Side-chain requirements of a minibinder against LptA

A phenylalanine on a β-strand, with a methionine and a serine nearby, marks one side of the site considered here on LptA, the lipopolysaccharide export system protein of Pseudomonadota. The rest of the site is built mainly from strands, where isoleucines and further aromatic rings lie among glutamines and threonines. All structures and binding outcomes described below are computational estimates, and none has been measured.

The target sequence is: MKNKYLLFVLLFIIGTSSYALKTDASKPVEITADHATFDQKNMVSVFTGNVVITQGTLVVHSEKGTASQDKEGYQTIQLFGSPVTFSQLNDDGEKTEGQGNNFQYTTKTNLAVLSGRARVKKGDNLVIGDKLTYNTQSQIFTANSTDANGVTTTKSGRVTVILQPNQKAQDGNKQSGINLQ

The starting minibinder, of 68 residues, is: SDNMTPEMRAFLEKPESEYRATAEEAQRVKDDPDKPDDDPEKQDAVRRLYFRLFFLSIFIATHIASAQ

Co-folded model of the target and the binder:
């Protein structure tokens, strides 16, 4: 069962109305790091040491990041850490958070990829896998796992999804067991 | 400081142009009088445009900072 909204790694529903910490989109984007250099030969910016990116309630933390643009003008950002983490609050105070050891987004494919012990939690809904992929244009979310030999497989039972059905209906804590929808 | 080289200014021209165009499109979609703010297609479009603005903001800011 999929709900109306896809679970994704670093992407949040950013509203245009008053119902948001969703005003995050109107806030400044701030980036801090211990060191930043520009590699002119390769046209790559490199940030190292306690890299923190913020926009409103959105906070991203990594050990290192790179930002590059290819000759066709496609941009790529990569973040590296153990782990890279992110968190954001929605308008109900519900937190979305995630982690993984590597993050990449490129405008060439519109794919945001979180990999290496990757996990994303939105409220009580949790997805765990070796690689979590989100297409920011089509809004399609994919979770993958790698088998014991390091080979990625889409059929592994090691992708974990935990869904909370109806929390309001369960307010009396009379759980009837796990509802997979 | 404003000591950005001409090469870095030329490098940033495309992403800065893309930012302005994306911001104008986002405003146009938000201001569409024929669709309420809770319309699913409107919300999906705004989400895509705002992610692109966030991404371009990071990209531009990292290059400005690294040029200092």
């Amino acid at each position: 069962m999929k709900n109306k909204y896809l679970l994704f790694v670093l992407l949040f529903i950013i509203g245009t109305s008053s119902y948001a910490l969703k005003t995050d989109a109107s806030k400044p984007v701030e980036i801090t790091a211990d060191h930043a250099t520009f590699d002119q030969k390769n046209m790559v910016s490199v940030f190292t040491g306690n890299v923190v990116i913020t926009q409103g309630t959105l906070v991203v933390h990594s050990e290192k990041g790179t930002a590059s643009q290819d000759k066709e003008g496609y941009q790529t950002i990569q973040l590296f850490g153990s782990p890279v983490t992110f968190s954001q609050l929605n308008d109900d105070g519900e937190k979305t958070e995630g982690q993984g050891n590597n993050f990449q987004y490129t405008t060439k494919t519109n794919l945001a990829v979180l990999s290496g012990r990757a996990r994303v939690k939105k409220g009580d809904n949790l997805v765990i896998g070796d690689k979590l992929t989100y297409n920011t244009q089509s809004q399609i979310f994919t979770a993958n796992s790698t088998d014991a030999n390091g080979v990625t497989t889409t059929k592994s039972g090691r992708v974990t999804v935990i869904l909370q059905p109806n929390q309001k209906a369960q307010d009396g804590n009379k759980q009837s067991g796990i509802n997979l929808q | 400081s404003d000591n950005m080289t001409p090469e870095m200014r030329a490098f940033l021209e495309k992403p800065e142009s893309e930012y302005r165009a994306t911001a104008e499109e986002a405003q146009r979609v938000k201001d569409d009088p024929d669709k309420p703010d809770d319309d699913p297609e409107k919300q999906d479009a705004v989400r895509r445009l705002y992610f692109r603005l966030f991404f371009l903001s990071i990209f531009i800011a990292t290059h400005i900072a690294s040029a200092q």

In the starting model, the binder's second helix supplies most of the interface. Its Phe54 and Ile58 meet a largely aliphatic surface that includes target Val29, Ile31 and Ile53, while its Phe51, Phe55 and Phe59 extend from target Tyr105 to Ala67. The site's phenylalanine, Phe38, touches binder His63 and Ser66, as well as Met8 from the first helix. Each candidate is made from, and compared with, the best design so far, called the parent sequence.

The first candidate combines Asp37Asn, in a binder loop, with Val46Arg in the second helix. Predicted affinity rises sharply. Arg46 rests against target Leu21, where valine had no lasting contact, and binder Lys14 gains a hydrogen bond to the backbone of target Gly73. Position 37 loses a negative charge but has no stable target partner in either form. This comparison cannot divide the credit, and both changes pass into the parent sequence.

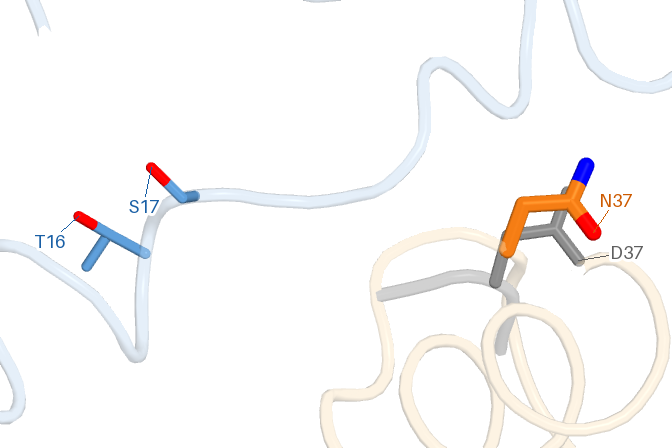
Asp37Asn is shown with the old side chain in gray, the new one in orange, and target Thr16 and Ser17 in blue. The close-ups each come from a single predicted structure, whose polar contacts are dashed; a bond that most other predictions lack is treated as absent in the text.

Phe11Arg in the first helix, with Phe59Glu and Ser66Ala in the second, is predicted to impair binding severely. No reliable pose emerges. In the parent sequence, Phe11 lies against target Met43 and Gln69, Phe59 covers the target strand from Ala67 to Gln69, and Ser66 hydrogen-bonds to target Ser45. Trading two packed rings for charges while removing a hydroxyl offers several plausible causes.

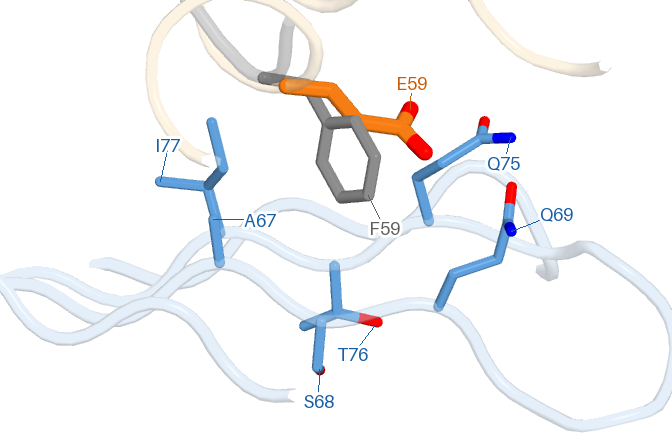
Phe59Glu is overlaid on the earlier pose, among target Ala67, Ser68, Gln69, Gln75 and Ile77.

A candidate carrying Asn37Asp, Tyr50His and Phe51Glu is far inferior by the score and cannot be placed on the target with confidence. The two replaced rings, both on the second helix, normally contact the target: Tyr50 at Tyr19, Leu21 and Ala25, and Phe51 at Tyr105 and Thr136. Lost packing may contribute, but any of the three changes could be responsible.

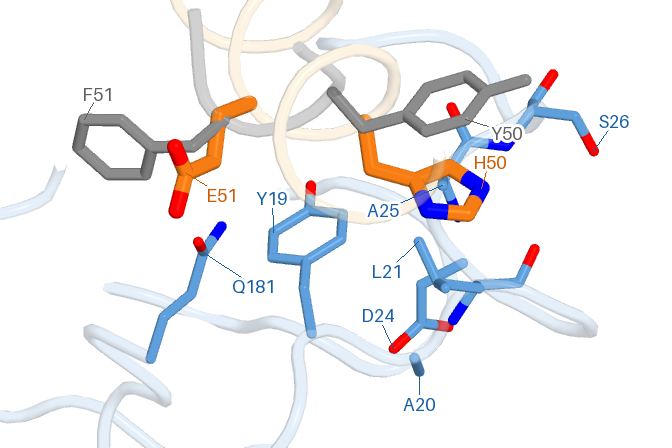
Tyr50His and Phe51Glu are laid onto the earlier pose, with target Tyr19, Leu21 and Ala25.

Asn37Asp alone is expected to hurt greatly, and the pose is again uncertain. Asparagine therefore matters at this loop position, at least alongside Arg46, and the reversal could account for the preceding result by itself. Direct contacts do not explain the preference, since Asn37 has no steady partner on the target.

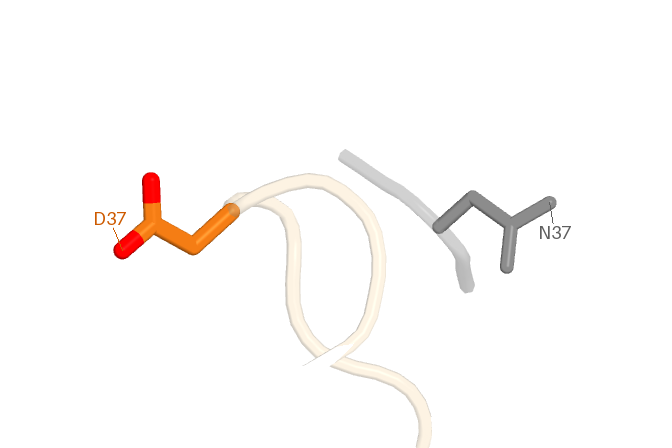
Asn37Asp is overlaid on the earlier pose, with no target residue near enough to draw.

With His63Met, late in the second helix, predicted affinity falls steeply. His63 packs against target Phe38 and hydrogen-bonds to target Ser45 and the Ala67 backbone. Methionine offers nonpolar bulk but cannot reproduce those bonds, which may be why the model finds no dependable arrangement.

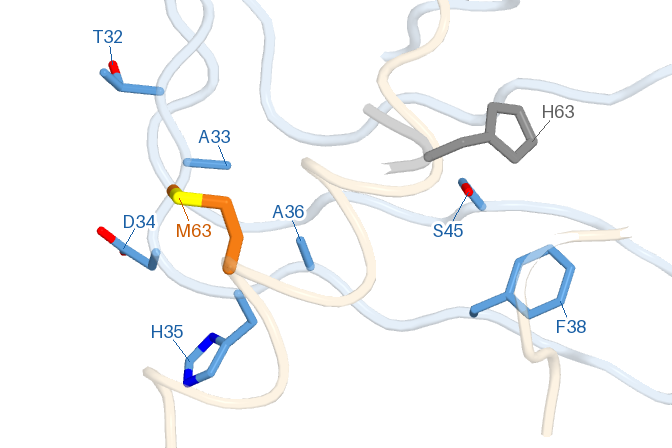
His63Met is placed in the earlier pose, near target Ala36, Phe38 and Ser45.

Met8Gln, Arg46Val and Phe51Glu together are predicted to improve binding. The binder shifts on the target. Glu51 still packs against target Tyr105 and now also hydrogen-bonds to it, as a carboxylate can and a phenyl ring cannot. Val46 touches target Ala20 and Leu21. Gln8 gives up the contact with target Phe38, while binder Phe11 moves from target Met43 and Gln69 onto Phe38 and Gln40. The new bond is an attractive explanation, though it is not tested in isolation, and all three changes are carried forward.

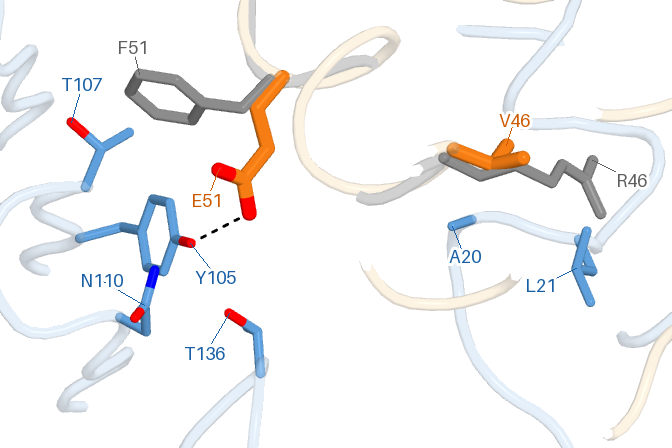
Phe51Glu and Arg46Val appear with target Ala20, Leu21, Tyr105 and Thr107, the old binder being laid onto the new pose.

Pairing Tyr50Leu with Ser66Met, both in the second helix, gives a candidate that is much inferior by the score. Tyr50 spans target Ala20, Ala25 and Ser26, whereas leucine reaches only Ala25. Met66 adds target Phe38 to the existing Thr37 contact, but a hydrogen bond from binder Arg52 to target Gln69 disappears. Either the smaller side chain at 50 or the larger one at 66 could be at fault.

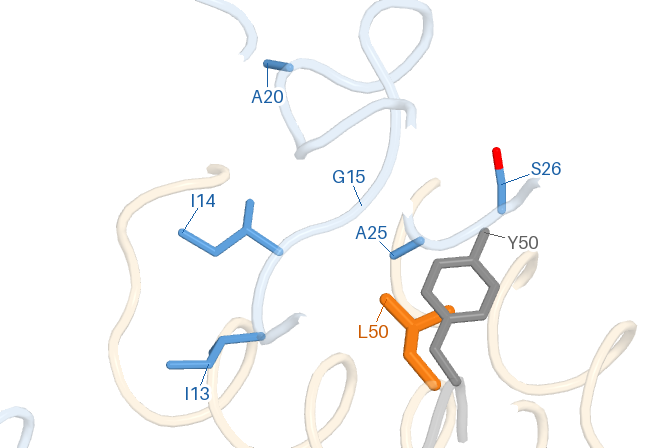
Tyr50Leu is shown beside target Ala20, Ala25 and Ser26.

Ser57Phe, in the second helix, is expected to hurt badly. The serine sits against target Val29, and its replacement leaves no trustworthy pose. Although a valine neighbor might seem to invite a hydrophobic partner, there is probably too little room for a ring.

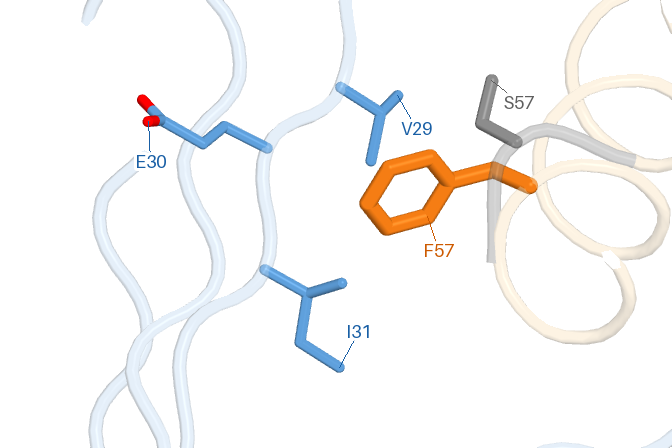
Ser57Phe is superimposed on the earlier pose, next to target Val29, Glu30 and Ile31.

Phe59Arg brings a large fall in predicted affinity. In the parent sequence, the ring bridges target Phe38 and Met43 and the strand segment Ala67, Ser68 and Gln69. Arginine keeps only the first two contacts, the binder moves, and its Phe11 leaves target Phe38. A flexible, charged side chain appears to fill this space poorly.

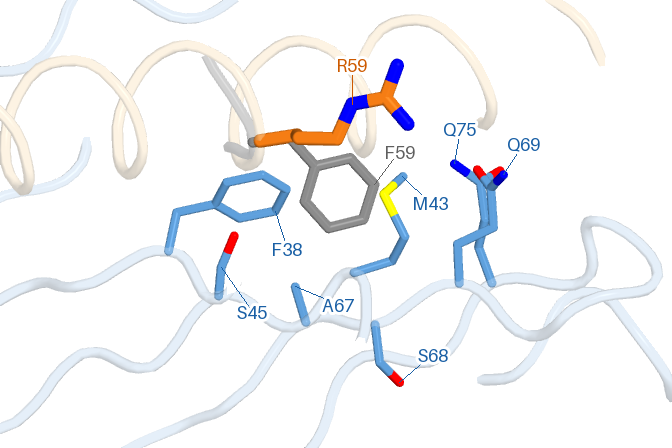
Phe59Arg is drawn among target Phe38, Met43, Ala67, Ser68 and Gln69.

Pro15Leu, in the first helix, is expected to help. Proline makes no persistent target contact, whereas leucine reaches target Phe38, and binder Phe11 regains target Met43. A few contacts lapse elsewhere, including the bond between binder Arg52 and target Gln69. Leucine plausibly completes a nonpolar cluster around Phe38, and it may also suit the helix better than proline. The change joins the parent sequence.

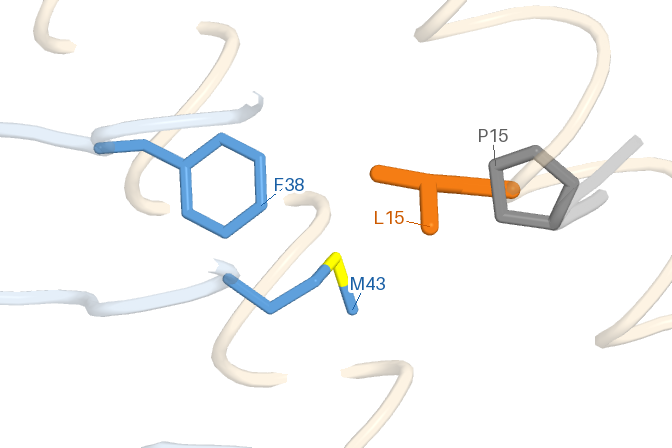
Pro15Leu is shown with target Phe38 and Met43.

The Phe59Ile candidate is inferior by the score. Of the ring's partners, isoleucine retains only target Phe38. In the shifted pose, binder Leu15 loses Phe38 and binder Phe55 loses target Thr76 and Ile77, although binder Arg52 forms hydrogen bonds to target Gln69 and Gln75. Hydrophobicity alone seems insufficient at position 59 without the ring's reach and flat shape.

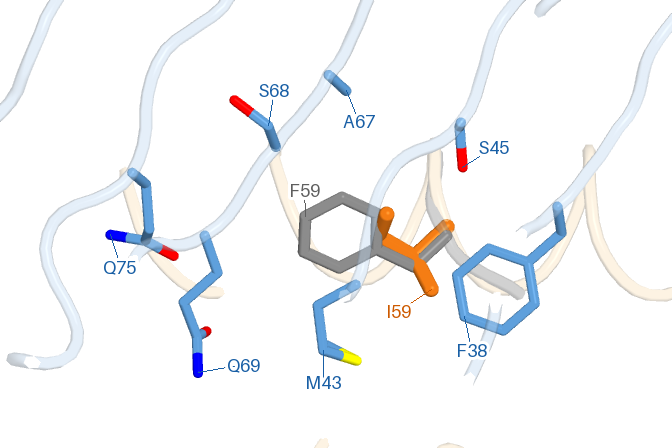
Phe59Ile appears alongside target Phe38, Met43, Ala67, Gln69 and Gln75.

Phe11His with Phe55Gln is predicted to impair binding greatly, and no well-defined complex results. Phe11 ordinarily covers target Phe38, Gln40 and Met43, while Phe55 lies against target Ala67, Gln75, Thr76 and Ile77. The more polar replacements probably weaken packing on both helices, although their separate costs are unknown.

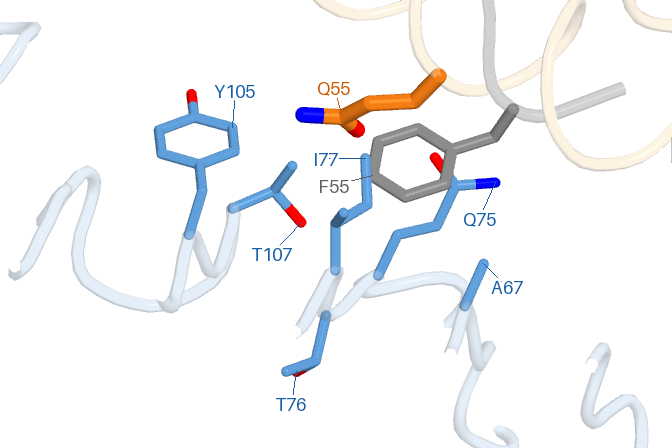
Phe55Gln is drawn with target Ala67, Gln75, Thr76 and Ile77.

When Phe59Glu accompanies Thr62Met, predicted affinity falls a long way. Glu59 only grazes target Met43. One turn along the helix, Met62 adds target Thr37, Phe38 and Phe47 to threonine's contacts but gives up its hydrogen bond to target Ser45. The pose moves, and binder Phe11 loses its partners. Any benefit from the wider methionine contact is apparently outweighed.

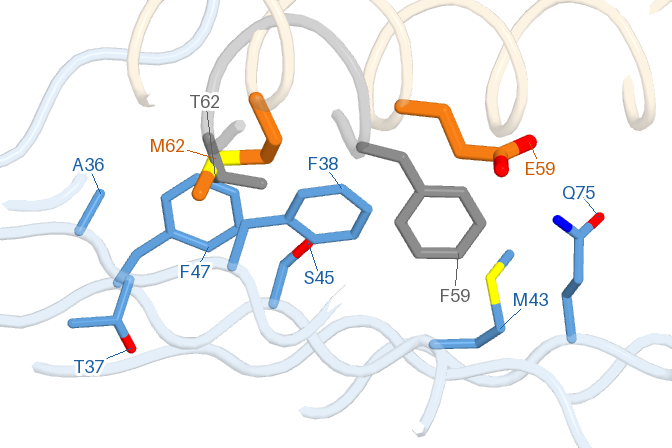
Thr62Met and Phe59Glu are shown with target Ala36, Thr37, Phe38, Met43, Ser45 and Phe47.

Phe11Glu and His63Ile together are expected to hurt. Glu11 keeps target Gln40 but loses Phe38 and Met43, and binder Leu15 also parts from Phe38. Ile63 touches Phe38 just as histidine does, the earlier hydrogen bonds of His63 being already absent in this parent sequence. The contacts thus point toward position 11, without isolating it.

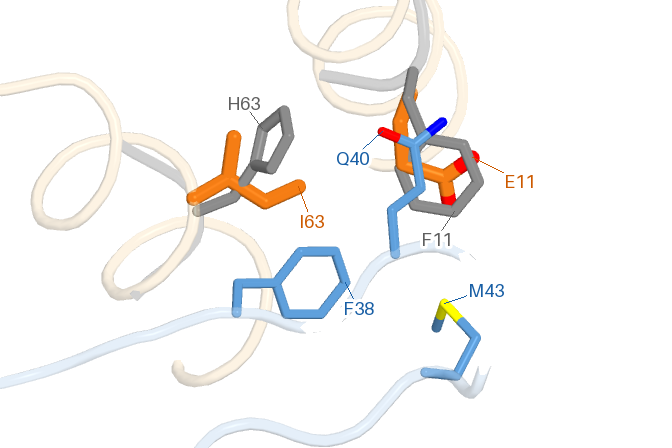
Phe11Glu and His63Ile appear near target Phe38, Gln40 and Met43, with the old binder laid onto the new pose.

The adjacent changes Phe54Met and Phe55Tyr make a candidate far inferior by the score. Met54 retains target Val29 but no longer reaches Ile53 or Ile77. Tyr55 loses target Ala67 while forming hydrogen bonds to the backbone of target Ile77 and Tyr105. The added bonds do not rescue the pair, perhaps because close nonpolar packing matters more here.

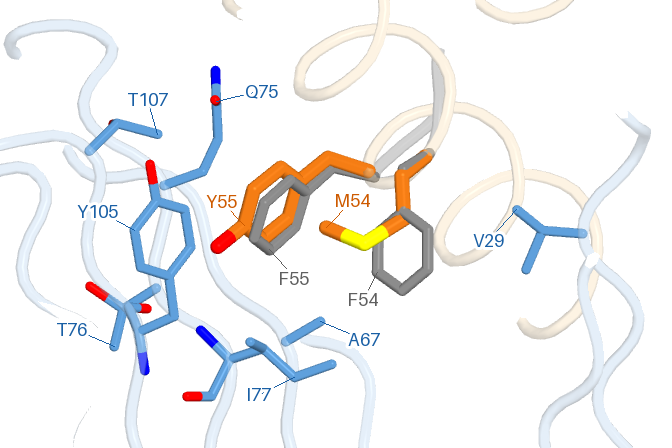
Phe55Tyr and Phe54Met are drawn with target Val29, Ala67, Gln75, Ile77 and Tyr105.

Arg47Val with Glu51Phe, both in the second helix, is predicted to impair binding substantially. Arg47 lies along target loop residues Thr136 and Gln137, which the short valine does not hold. Phe51 preserves packing against target Tyr105 but cannot hydrogen-bond to it. This is consistent with a useful role for Glu51, although losing the arginine could equally explain the result.

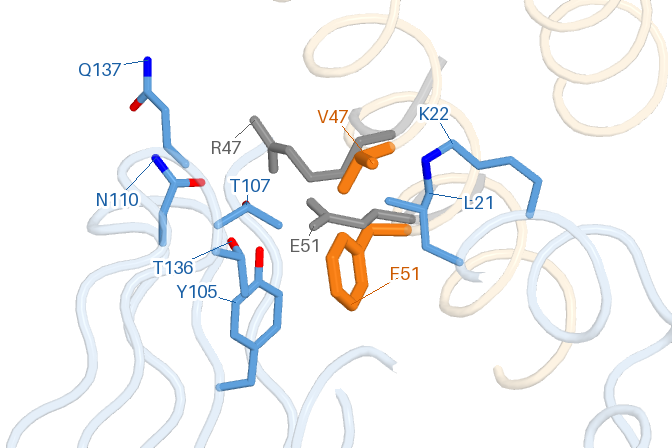
Glu51Phe and Arg47Val are shown near target Tyr105, Thr107, Thr136 and Gln137.

For the combination of Leu15Phe, Phe59Leu and Ala65Ser, predicted affinity falls sharply. Phe15 touches target Met43 as well as Phe38, and position 65 only brushes target Ala36 in either form. Leu59, like isoleucine before it, keeps Phe38 alone. That loss is the likeliest cause, though the other changes may contribute.

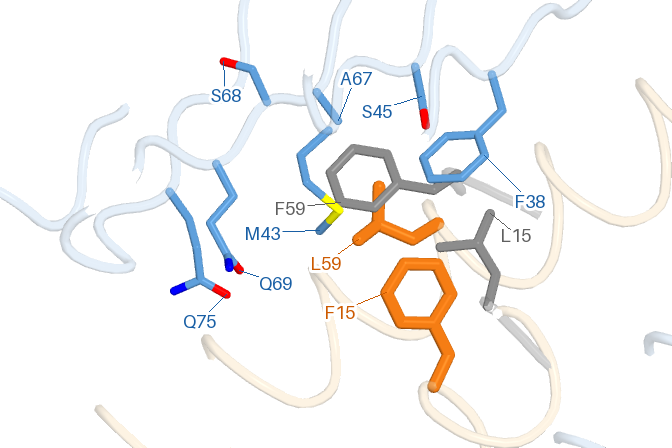
Phe59Leu and Leu15Phe appear among target Phe38, Met43, Ala67, Ser68 and Gln69.

Phe59Lys is predicted to impair binding. Lysine runs along target Phe38 and Met43 and hydrogen-bonds to target Gln69 and Gln75, which may explain why it costs less than arginine did in an earlier parent sequence. It nevertheless loses target Ala67 and Ser68, and binder Leu15 and Phe54 separate from target Phe38 and Ile53, respectively.

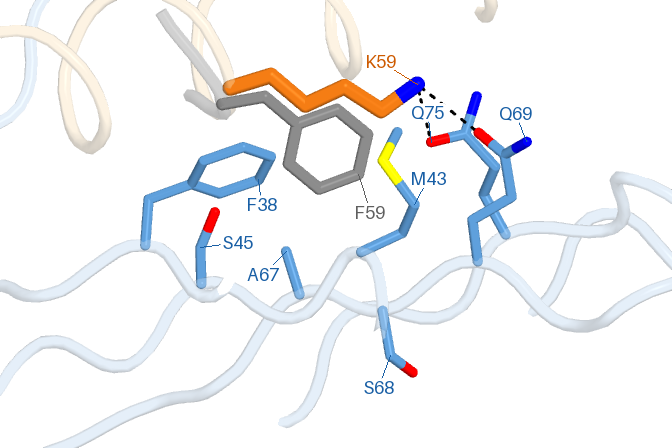
Phe59Lys is shown with target Phe38, Met43, Gln69 and Gln75.

The best design overall is the candidate that introduces Pro15Leu. It differs from the start by Met8Gln, Pro15Leu, Asp37Asn and Phe51Glu, is far superior by the score, and has a confidently predicted interface.

Its sequence is: SDNMTPEQRAFLEKLESEYRATAEEAQRVKDDPDKPNDDPEKQDAVRRLYERLFFLSIFIATHIASAQ

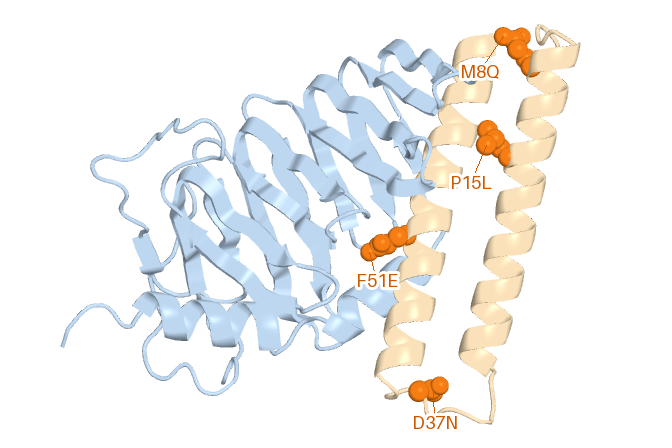
The whole final complex is shown with the target in pale blue, the binder in pale orange, and side chains that differ from the start as orange spheres.

The predictions favor a binder that presents a broad nonpolar helical face to the strands of LptA. The clearest preference is for phenylalanine at binder position 59, spanning target Phe38, Met43 and Ala67 to Gln69, where neither aliphatic nor charged replacements match it. Leucine at 15 is favored against target Phe38. With evidence only from combined changes, the predictions also favor Phe11 beside that leucine, Phe54 and Phe55 around target Ile77, and Tyr50 against target Ala25 and Ser26.

Around this core, the favored design pairs binder Glu51 with target Tyr105, binder Thr62 with target Ser45, and binder Arg47 with the target loop at Thr136 and Gln137. Single changes in an earlier pose support neutral asparagine over aspartate at binder position 37, and histidine over methionine at 63. The predictions argue against a bulky ring at binder position 57, and against giving up the central aromatic packing for extra hydrogen bonds.